# Mutating a minibinder against the UPF0237 protein Tph_c12910

The surface this binder covers is a set of strands, bordered by loops and helices, on Tph_c12910, a UPF0237 protein from Bacillota. It mixes hydrophobic side chains with charged groups and exposed backbone, and the 91-residue binder meets it with its second, third and fourth helices.

Target sequence (possibly one domain of the protein): MREVVTRAKIAELPDRAELKVAAGTIFTRAARELIKEKGIVLRFIEEGVLTPQQKPQQADGEIERGIVTVIGHDRVGIIAQIAGILAEANVNILDISQTVLQGFFAMIMIVDLSSSRVGFTELRQKLEETGEKMSLKIGLQHEDAFKYMHRL

Starting binder: SEEEFKKVIDKLKSGDRETFYKGLEELDDLVDKYAGKVSKKLAFMILAVIQFIEEEEPKDEEEFKKQFEFYKDPLVYLALEFMKQLEKANQ

Predicted structure:
Amino acid sequence: MREVVTRAKIAELPDRAELKVAAGTIFTRAARELIKEKGIVLRFIEEGVLTPQQKPQQADGEIERGIVTVIGHDRVGIIAQIAGILAEANVNILDISQTVLQGFFAMIMIVDLSSSRVGFTELRQKLEETGEKMSLKIGLQHEDAFKYMHRL
Amino acid sequence: SEEEFKKVIDKLKSGDRETFYKGLEELDDLVDKYAGKVSKKLAFMILAVIQFIEEEEPKDEEEFKKQFEFYKDPLVYLALEFMKQLEKANQ
Repeated sequence: MREVVTRAKIAELPDRAELKVAAGTIFTRAARELIKEKGIVLRFIEEGVLTPQQKPQQADGEIERGIVTVIGHDRVGIIAQIAGILAEANVNILDISQTVLQGFFAMIMIVDLSSSRVGFTELRQKLEETGEKMSLKIGLQHEDAFKYMHRL
Repeated sequence: SEEEFKKVIDKLKSGDRETFYKGLEELDDLVDKYAGKVSKKLAFMILAVIQFIEEEEPKDEEEFKKQFEFYKDPLVYLALEFMKQLEKANQ
């Protein structure tokens, strides 16, 4: 389930509260500002819950997630091309959210980077290169980059 | 209101970097204010596009102009669709 979190939702929380959010949740600018002002701590959750007590000693099996973003005009084979690149890198797709509005295409994928055969920078560059060949903007962001307001 | 959207649309059509990015912020704020009255897919799409644009950080005016020309029409289309859905919800 893809959710938009607004300022109103954050206003309900006490200062310094912990907010558990599903991967792929997106925040408005006003929500991100209030999160920062109130010192809200974000925790990403997918269907399985990560245990916060293990954060100083990250154990094997902790899921490392990435966000793939695709923007541009709708083209045949977009998902297949991206899925092929991810499959070659041993990167599992955990979730996809997309929309098409009058030929404009936007897609966000949540991916599991934990067992990637290639480094993050190499994977991002491969995806960006494929985007250029298809006249699309494709980006890859690491989940840790979503601590604050400039993340998907 | 319709006036809020007109101001945002004018900024999104601006070729000025500061004005364009201010338009993105204001569109984001309109989504914050009215997300519950439009489809979740539209609200999500607008925010995702805005945030993707904001993370590109063009280094100079040439890179900004390429970004602007690529996104301006899709952004205006999305803003108009948001306004249309909001007007329908208020009827």

All structures and binding effects here are computed predictions, not laboratory measurements. Each trial mutates the incumbent, the best binder so far, and is compared with it.

## Trial 1: p.Gln51Glu

Binder Gln51, in helix 3, rests on target Ile26 and hydrogen-bonds to the backbone of Phe27. The predicted interaction suffers.

Glu51 bonds to target Gln141 instead, while binder Glu55 loses its own bond to that residue. A carboxylate cannot donate a hydrogen bond as an amide can, which may explain why it leaves the target loop.

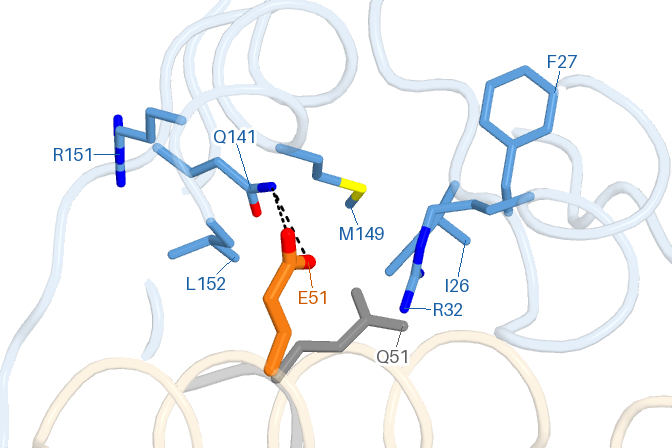
Close-up of p.Gln51Glu, with the old side chain gray, the new one orange and target residues, including Ile26, Phe27 and Gln141, blue. Only one of the repeated predictions is pictured each time, with dashes for its possible hydrogen bonds; the discussion ignores those that don't recur across predictions.

## Trial 2: p.Asp32Gln/p.Phe70Asp

Asp32, in binder helix 2, touches target Thr6, Thr28 and Ala30 and hydrogen-bonds to Thr28 and the Arg7 backbone. Phe70, in helix 4, lies against target Gly72 and Lys137. Following these mutations, the complex shows impaired predicted binding.

The variant has no reliable placement on the target. Lengthening a closely fitted polar residue or swapping a ring for a charge could each be responsible.

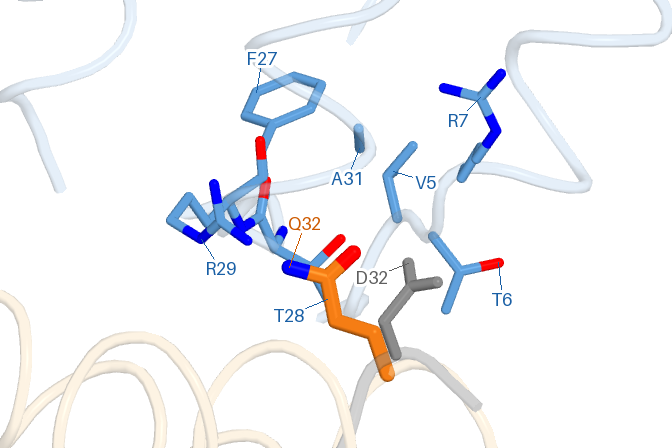
p.Asp32Gln near target Thr6, Arg7 and Thr28, with the designs superimposed.

## Trial 3: p.Glu25Ile/p.Gln51His/p.Tyr77Phe

Glu25, in helix 2, touches target Arg29, and Gln51 holds the Ile26–Phe27 loop. Tyr77, in helix 4, contacts target Leu101 and hydrogen-bonds to Gln102. The computed interface is likely worse than the incumbent's.

Ile25 still meets Arg29, but His51 moves to target Gln141, and Phe77, lacking a hydroxyl, keeps only Leu101. Binder Glu55 again loses its bond to Gln141. The missing hydrogen bonds plausibly share the blame.

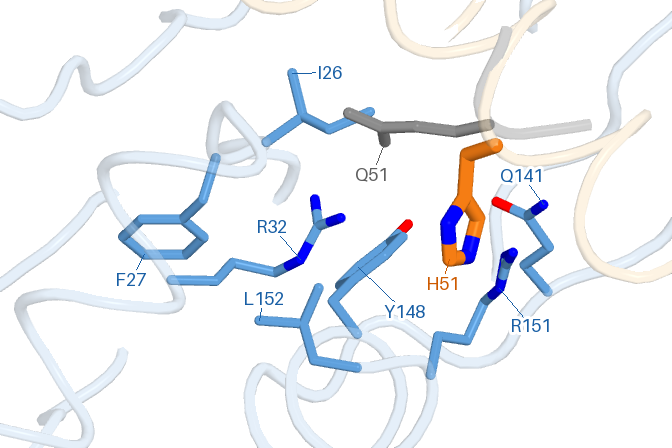
p.Gln51His among target Ile26, Phe27 and Gln141.

## Trial 4: p.Leu47Phe/p.Phe70Tyr

Leu47, in helix 3, nestles against target Val4, Ile26 and Thr28, while Phe70 meets Gly72 and Lys137. With these mutations, the binder is predicted to grip the target worse.

Its position becomes too uncertain to read contacts from. A ring may crowd the leucine's site, or the added hydroxyl may fit poorly.

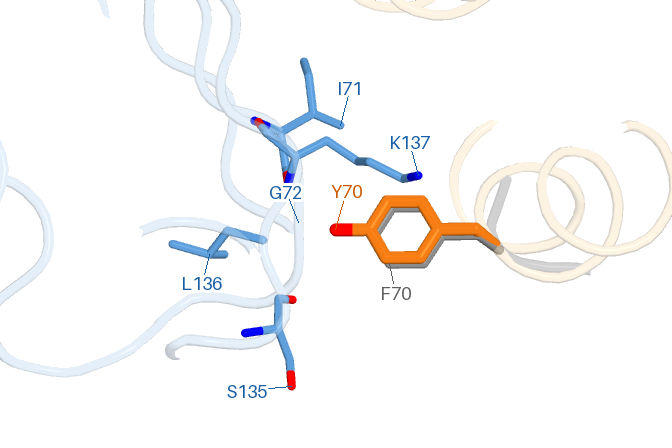
p.Phe70Tyr near target Ile71, Gly72 and Lys137, with the designs superimposed.

## Trial 5: p.Asp28Ser/p.Tyr71Glu

Asp28, in helix 2, lies against target Thr28 and Arg29 and bonds to the latter's backbone. Tyr71, in helix 4, covers target Ile71. Next to the incumbent, this variant is expected to bind worse.

Ser28 keeps the backbone bond but gives up the packing, and Glu71 touches target Ile71 and Lys137. Binder Gln51 also lets go of the target loop. Reduced packing and a charge beside a hydrophobic residue may both contribute.

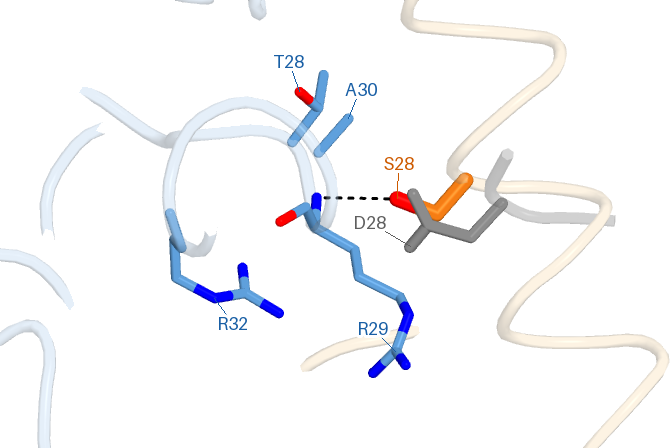
p.Asp28Ser beside target Thr28, Arg29 and Ala30.

## Trial 6: p.Phe70Trp

Phe70, which touches target Gly72 and Lys137, is mutated alone. Predicted affinity increases, and the variant becomes the incumbent.

Trp70 spreads over target Ser135, Leu136 and Lys137, and binder Asp73 and Pro74 gain contacts with target Phe104 and Ile71, respectively. The broader indole ring probably covers this loop and strand edge more fully than a phenyl ring can.

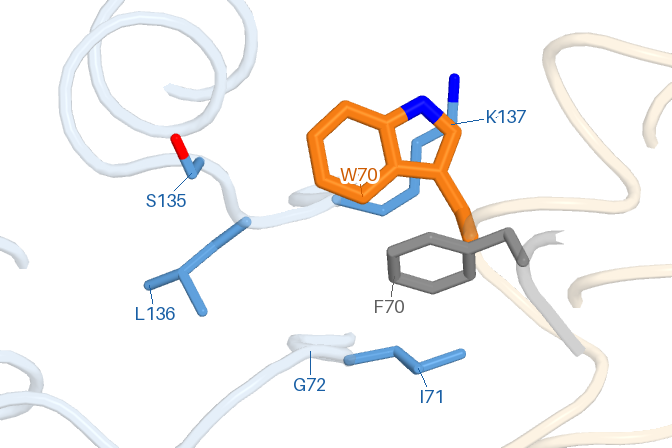
p.Phe70Trp with target Gly72, Ser135, Leu136 and Lys137.

## Trial 7: p.Lys40Gln

Lys40, in helix 3, has no consistent partner on the target. The modelled interaction is essentially unaffected, so the incumbent stays.

Gln40 only grazes target Met1 and Val4, presumably too lightly to matter.

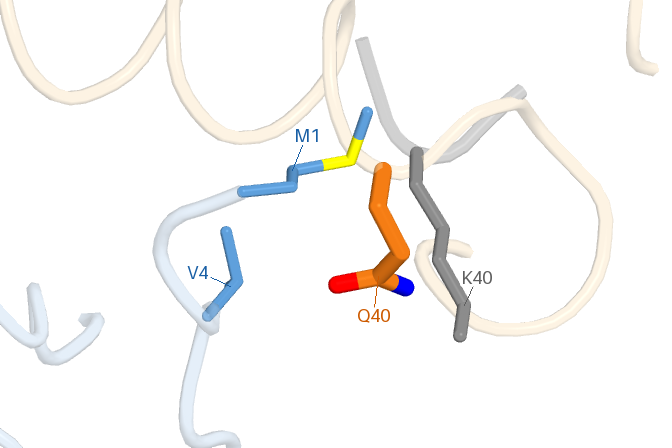
p.Lys40Gln near target Met1 and Val4.

## Trial 8: p.Leu47Ile

Leu47 sits against target Val4, Ile26 and Thr28. Following the mutation, predicted binding is about unchanged, and leucine stays.

Ile47 touches the same residues. Nearby, binder Lys40 gains a salt bridge to target Glu3, while binder Phe44 and Gln51 lose some packing. The site seems to accept either isomer.

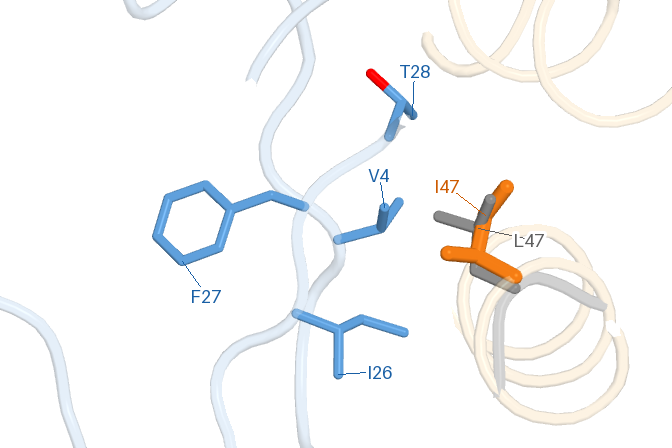
p.Leu47Ile against target Val4, Ile26 and Thr28.

## Trial 9: p.Asp29Glu/p.Glu54Met/p.Trp70Met

Asp29, in helix 2, forms a salt bridge with target Arg29. Glu54, in helix 3, has no regular contact, and Trp70 covers target Ser135 to Lys137. The computed interface is likely far worse than the incumbent's.

No trustworthy arrangement of the complex emerges. Losing the indole is a reasonable suspect given trial 6, but the other mutations cannot be cleared.

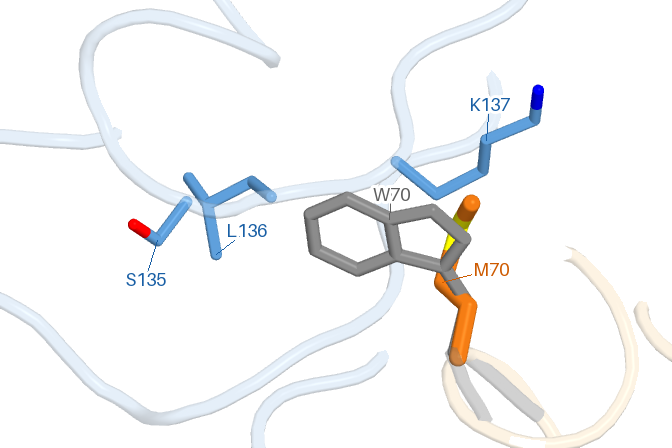
p.Trp70Met near target Ser135, Leu136 and Lys137, with the designs superimposed.

## Trial 10: p.Phe44Tyr/p.Glu55Asp/p.Gln67Glu

In helix 3, Phe44 contacts target Arg2, Val4, Ile26 and Ile108, and Glu55 bonds to target Gln141. Gln67, in helix 4, has no lasting partner. With these mutations, the binder is predicted to grip better, and all three are carried forward.

Tyr44 keeps most of the ring's packing and adds a hydrogen bond to the target's Gly24 backbone. Asp55 retains the Gln141 bond, and Glu67 forms a salt bridge with target Lys137. The added polar pairings probably help, though their shares cannot be separated.

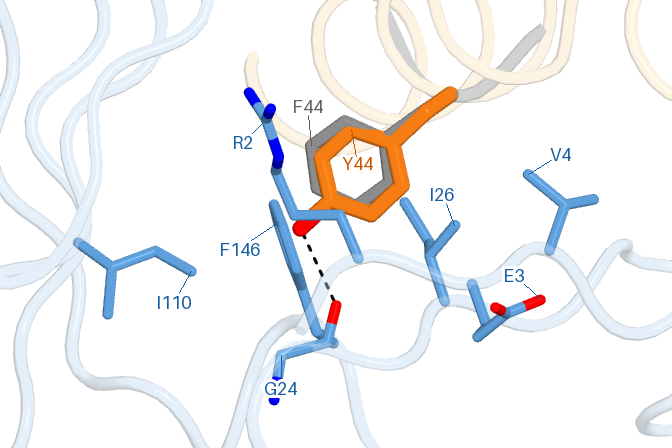
p.Phe44Tyr among target Arg2, Val4, Gly24 and Ile26.

## Trial 11: p.Leu47Ile

Leu47, still against target Val4, Ile26 and Thr28, now has Tyr44 as its binder neighbor. Next to the incumbent, the variant is expected to bind about equally well, and is not kept.

Ile47 preserves the contacts, and Tyr44 additionally touches target Glu3. Hydrophobic bulk appears to matter more here than where the side chain branches.

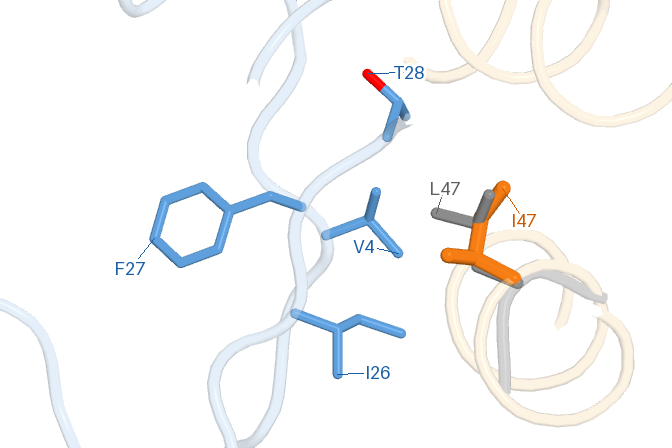
p.Leu47Ile beside target Val4, Ile26, Phe27 and Thr28.

## Trial 12: p.Asp28Trp/p.Gln51Phe/p.Glu67Gln

Asp28 holds target Thr28 and Arg29, Gln51 touches target Ile26, and Glu67 pairs with target Lys137. Predicted affinity falls sharply.

The binder shifts, none of the new residues finds a stable contact, and binder Asp32 loses its hydrogen bonds. Bulky rings at these polar positions may force the move, with the lost salt bridge adding to the cost.

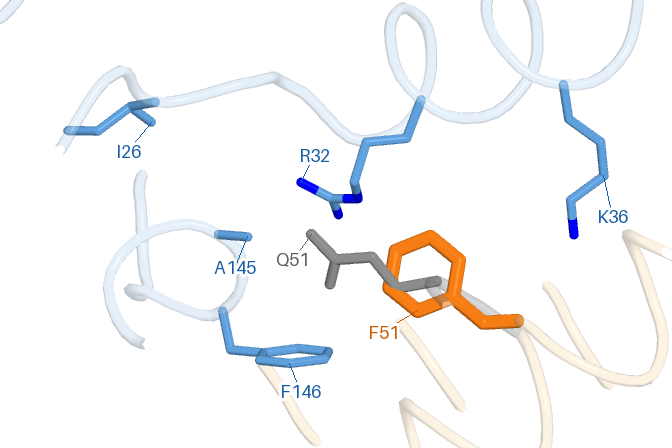
p.Gln51Phe near target Ile26, Arg32 and Phe146.

## Trial 13: p.Asp32Asn/p.Glu81Val

Asp32 bonds to target Thr28 and the Arg7 backbone, while binder Glu81 touches target Leu101. The modelled interaction suffers badly.

The binder slides, leaving Asn32 and Val81 without persistent contacts and bringing binder Glu25 near the like-charged target Glu33. Asparagine nearly matches aspartate in size, so the site may need the carboxylate itself, although Val81 could also be at fault.

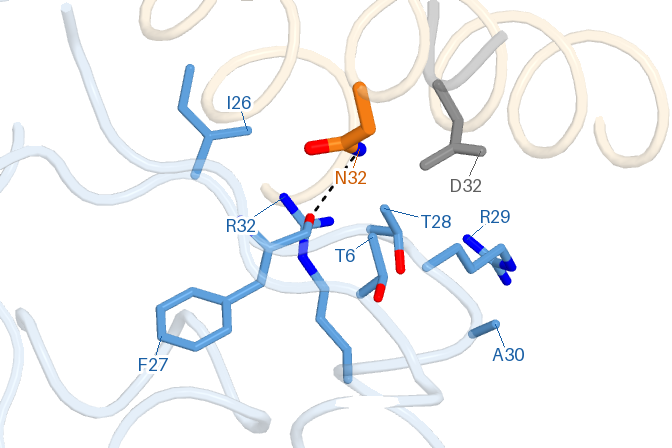
p.Asp32Asn near target Thr6, Thr28 and Ala30.

## Trial 14: p.Asp32Phe/p.Tyr77Phe

Asp32 sits among target Thr6, Arg7, Thr28 and Ala30, and Tyr77 now rests on target Gln102 and Phe104. Following these mutations, predicted binding is severely impaired.

The binder settles differently, with Phe32 on target Met149 and Phe77 on target Thr99 and Leu101. Phenylalanine cannot reproduce aspartate's hydrogen bonds, a likely cause, but neither mutation is tested alone.

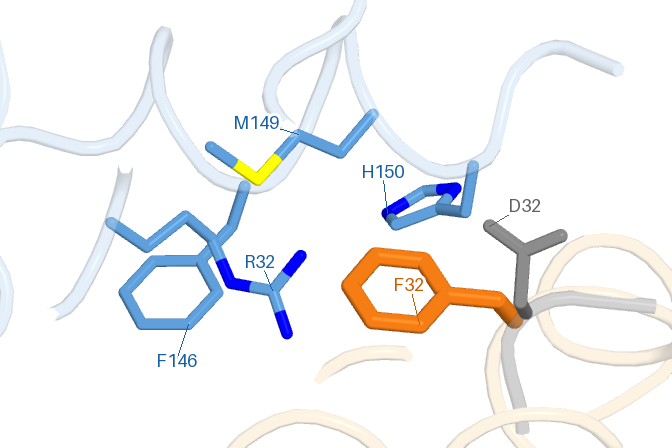
p.Asp32Phe near target Phe146, Met149 and His150, with the designs superimposed.

## Trial 15: p.Phe52Met/p.Glu56Gln

Phe52, in helix 3, lies across target Thr69, Ile71, Lys137, Gly139 and Gln141. Glu56, in the following loop, sits near the like-charged target Glu128. The computed interface is likely better than the incumbent's, and both mutations are kept.

Met52 fits against target Thr69 and Lys137 to Gly139. Gln56 hydrogen-bonds to Glu128 and makes a backbone hydrogen bond with Lys137, although binder Asp55 loses its bond to Gln141. Turning repulsion into attraction probably helps, and flexible methionine may also suit the strands.

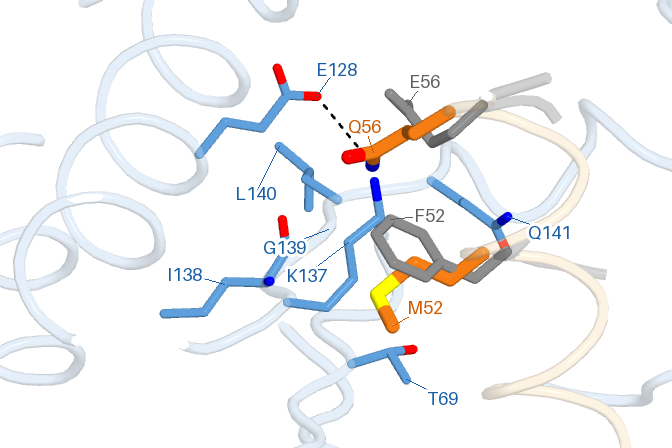
p.Phe52Met/p.Glu56Gln with target Thr69, Glu128, Lys137, Ile138 and Gly139.

## The resulting binder

The best design overall carries p.Phe44Tyr/p.Phe52Met/p.Glu55Asp/p.Glu56Gln/p.Gln67Glu/p.Phe70Trp. It is predicted to bind far better than the starting binder, with a confidently modelled interface.

Final binder: SEEEFKKVIDKLKSGDRETFYKGLEELDDLVDKYAGKVSKKLAYMILAVIQMIEDQEPKDEEEFKKEFEWYKDPLVYLALEFMKQLEKANQ

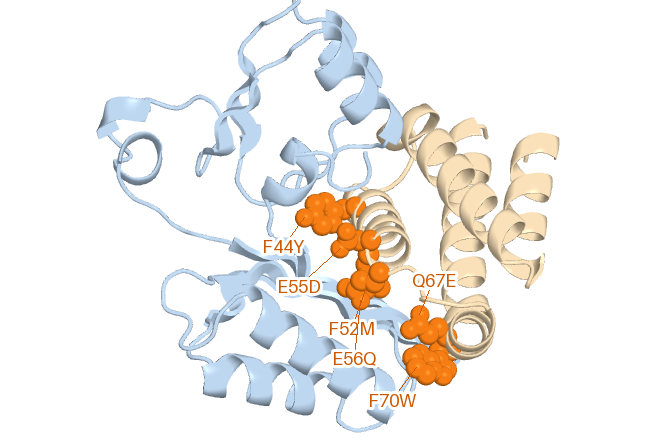
The whole final complex, with the target pale blue, the binder pale orange and side chains that differ from the start as orange spheres.

## What this target wants

The predictions favor a hydrophobic center on binder helix 3. Leucine or isoleucine at 47 and tyrosine at 44 cover target Val4 and Ile26, with the tyrosine also bonding to the Gly24 backbone. Binder Met45, Val49 and Met52 lie over the strands. On helix 4, tryptophan at 70 covers target Ser135 and Leu136, and is the only gain traced to a single mutation.

Around this center, the predictions favor matched polar groups: binder Asp28 and Asp32 around target Thr28, Gln51 at the Phe27 backbone, a neutral amide at 56 facing target Glu128, and an acid at 67 facing target Lys137. Position 40 tolerates lysine or glutamine.

They disfavor glutamate at 51, and every variant that replaces Asp28, Asp32 or Gln51 is predicted to bind worse, though most also carry other mutations. Avoid bulky rings at these polar positions, and avoid placing an acid beside target Glu128.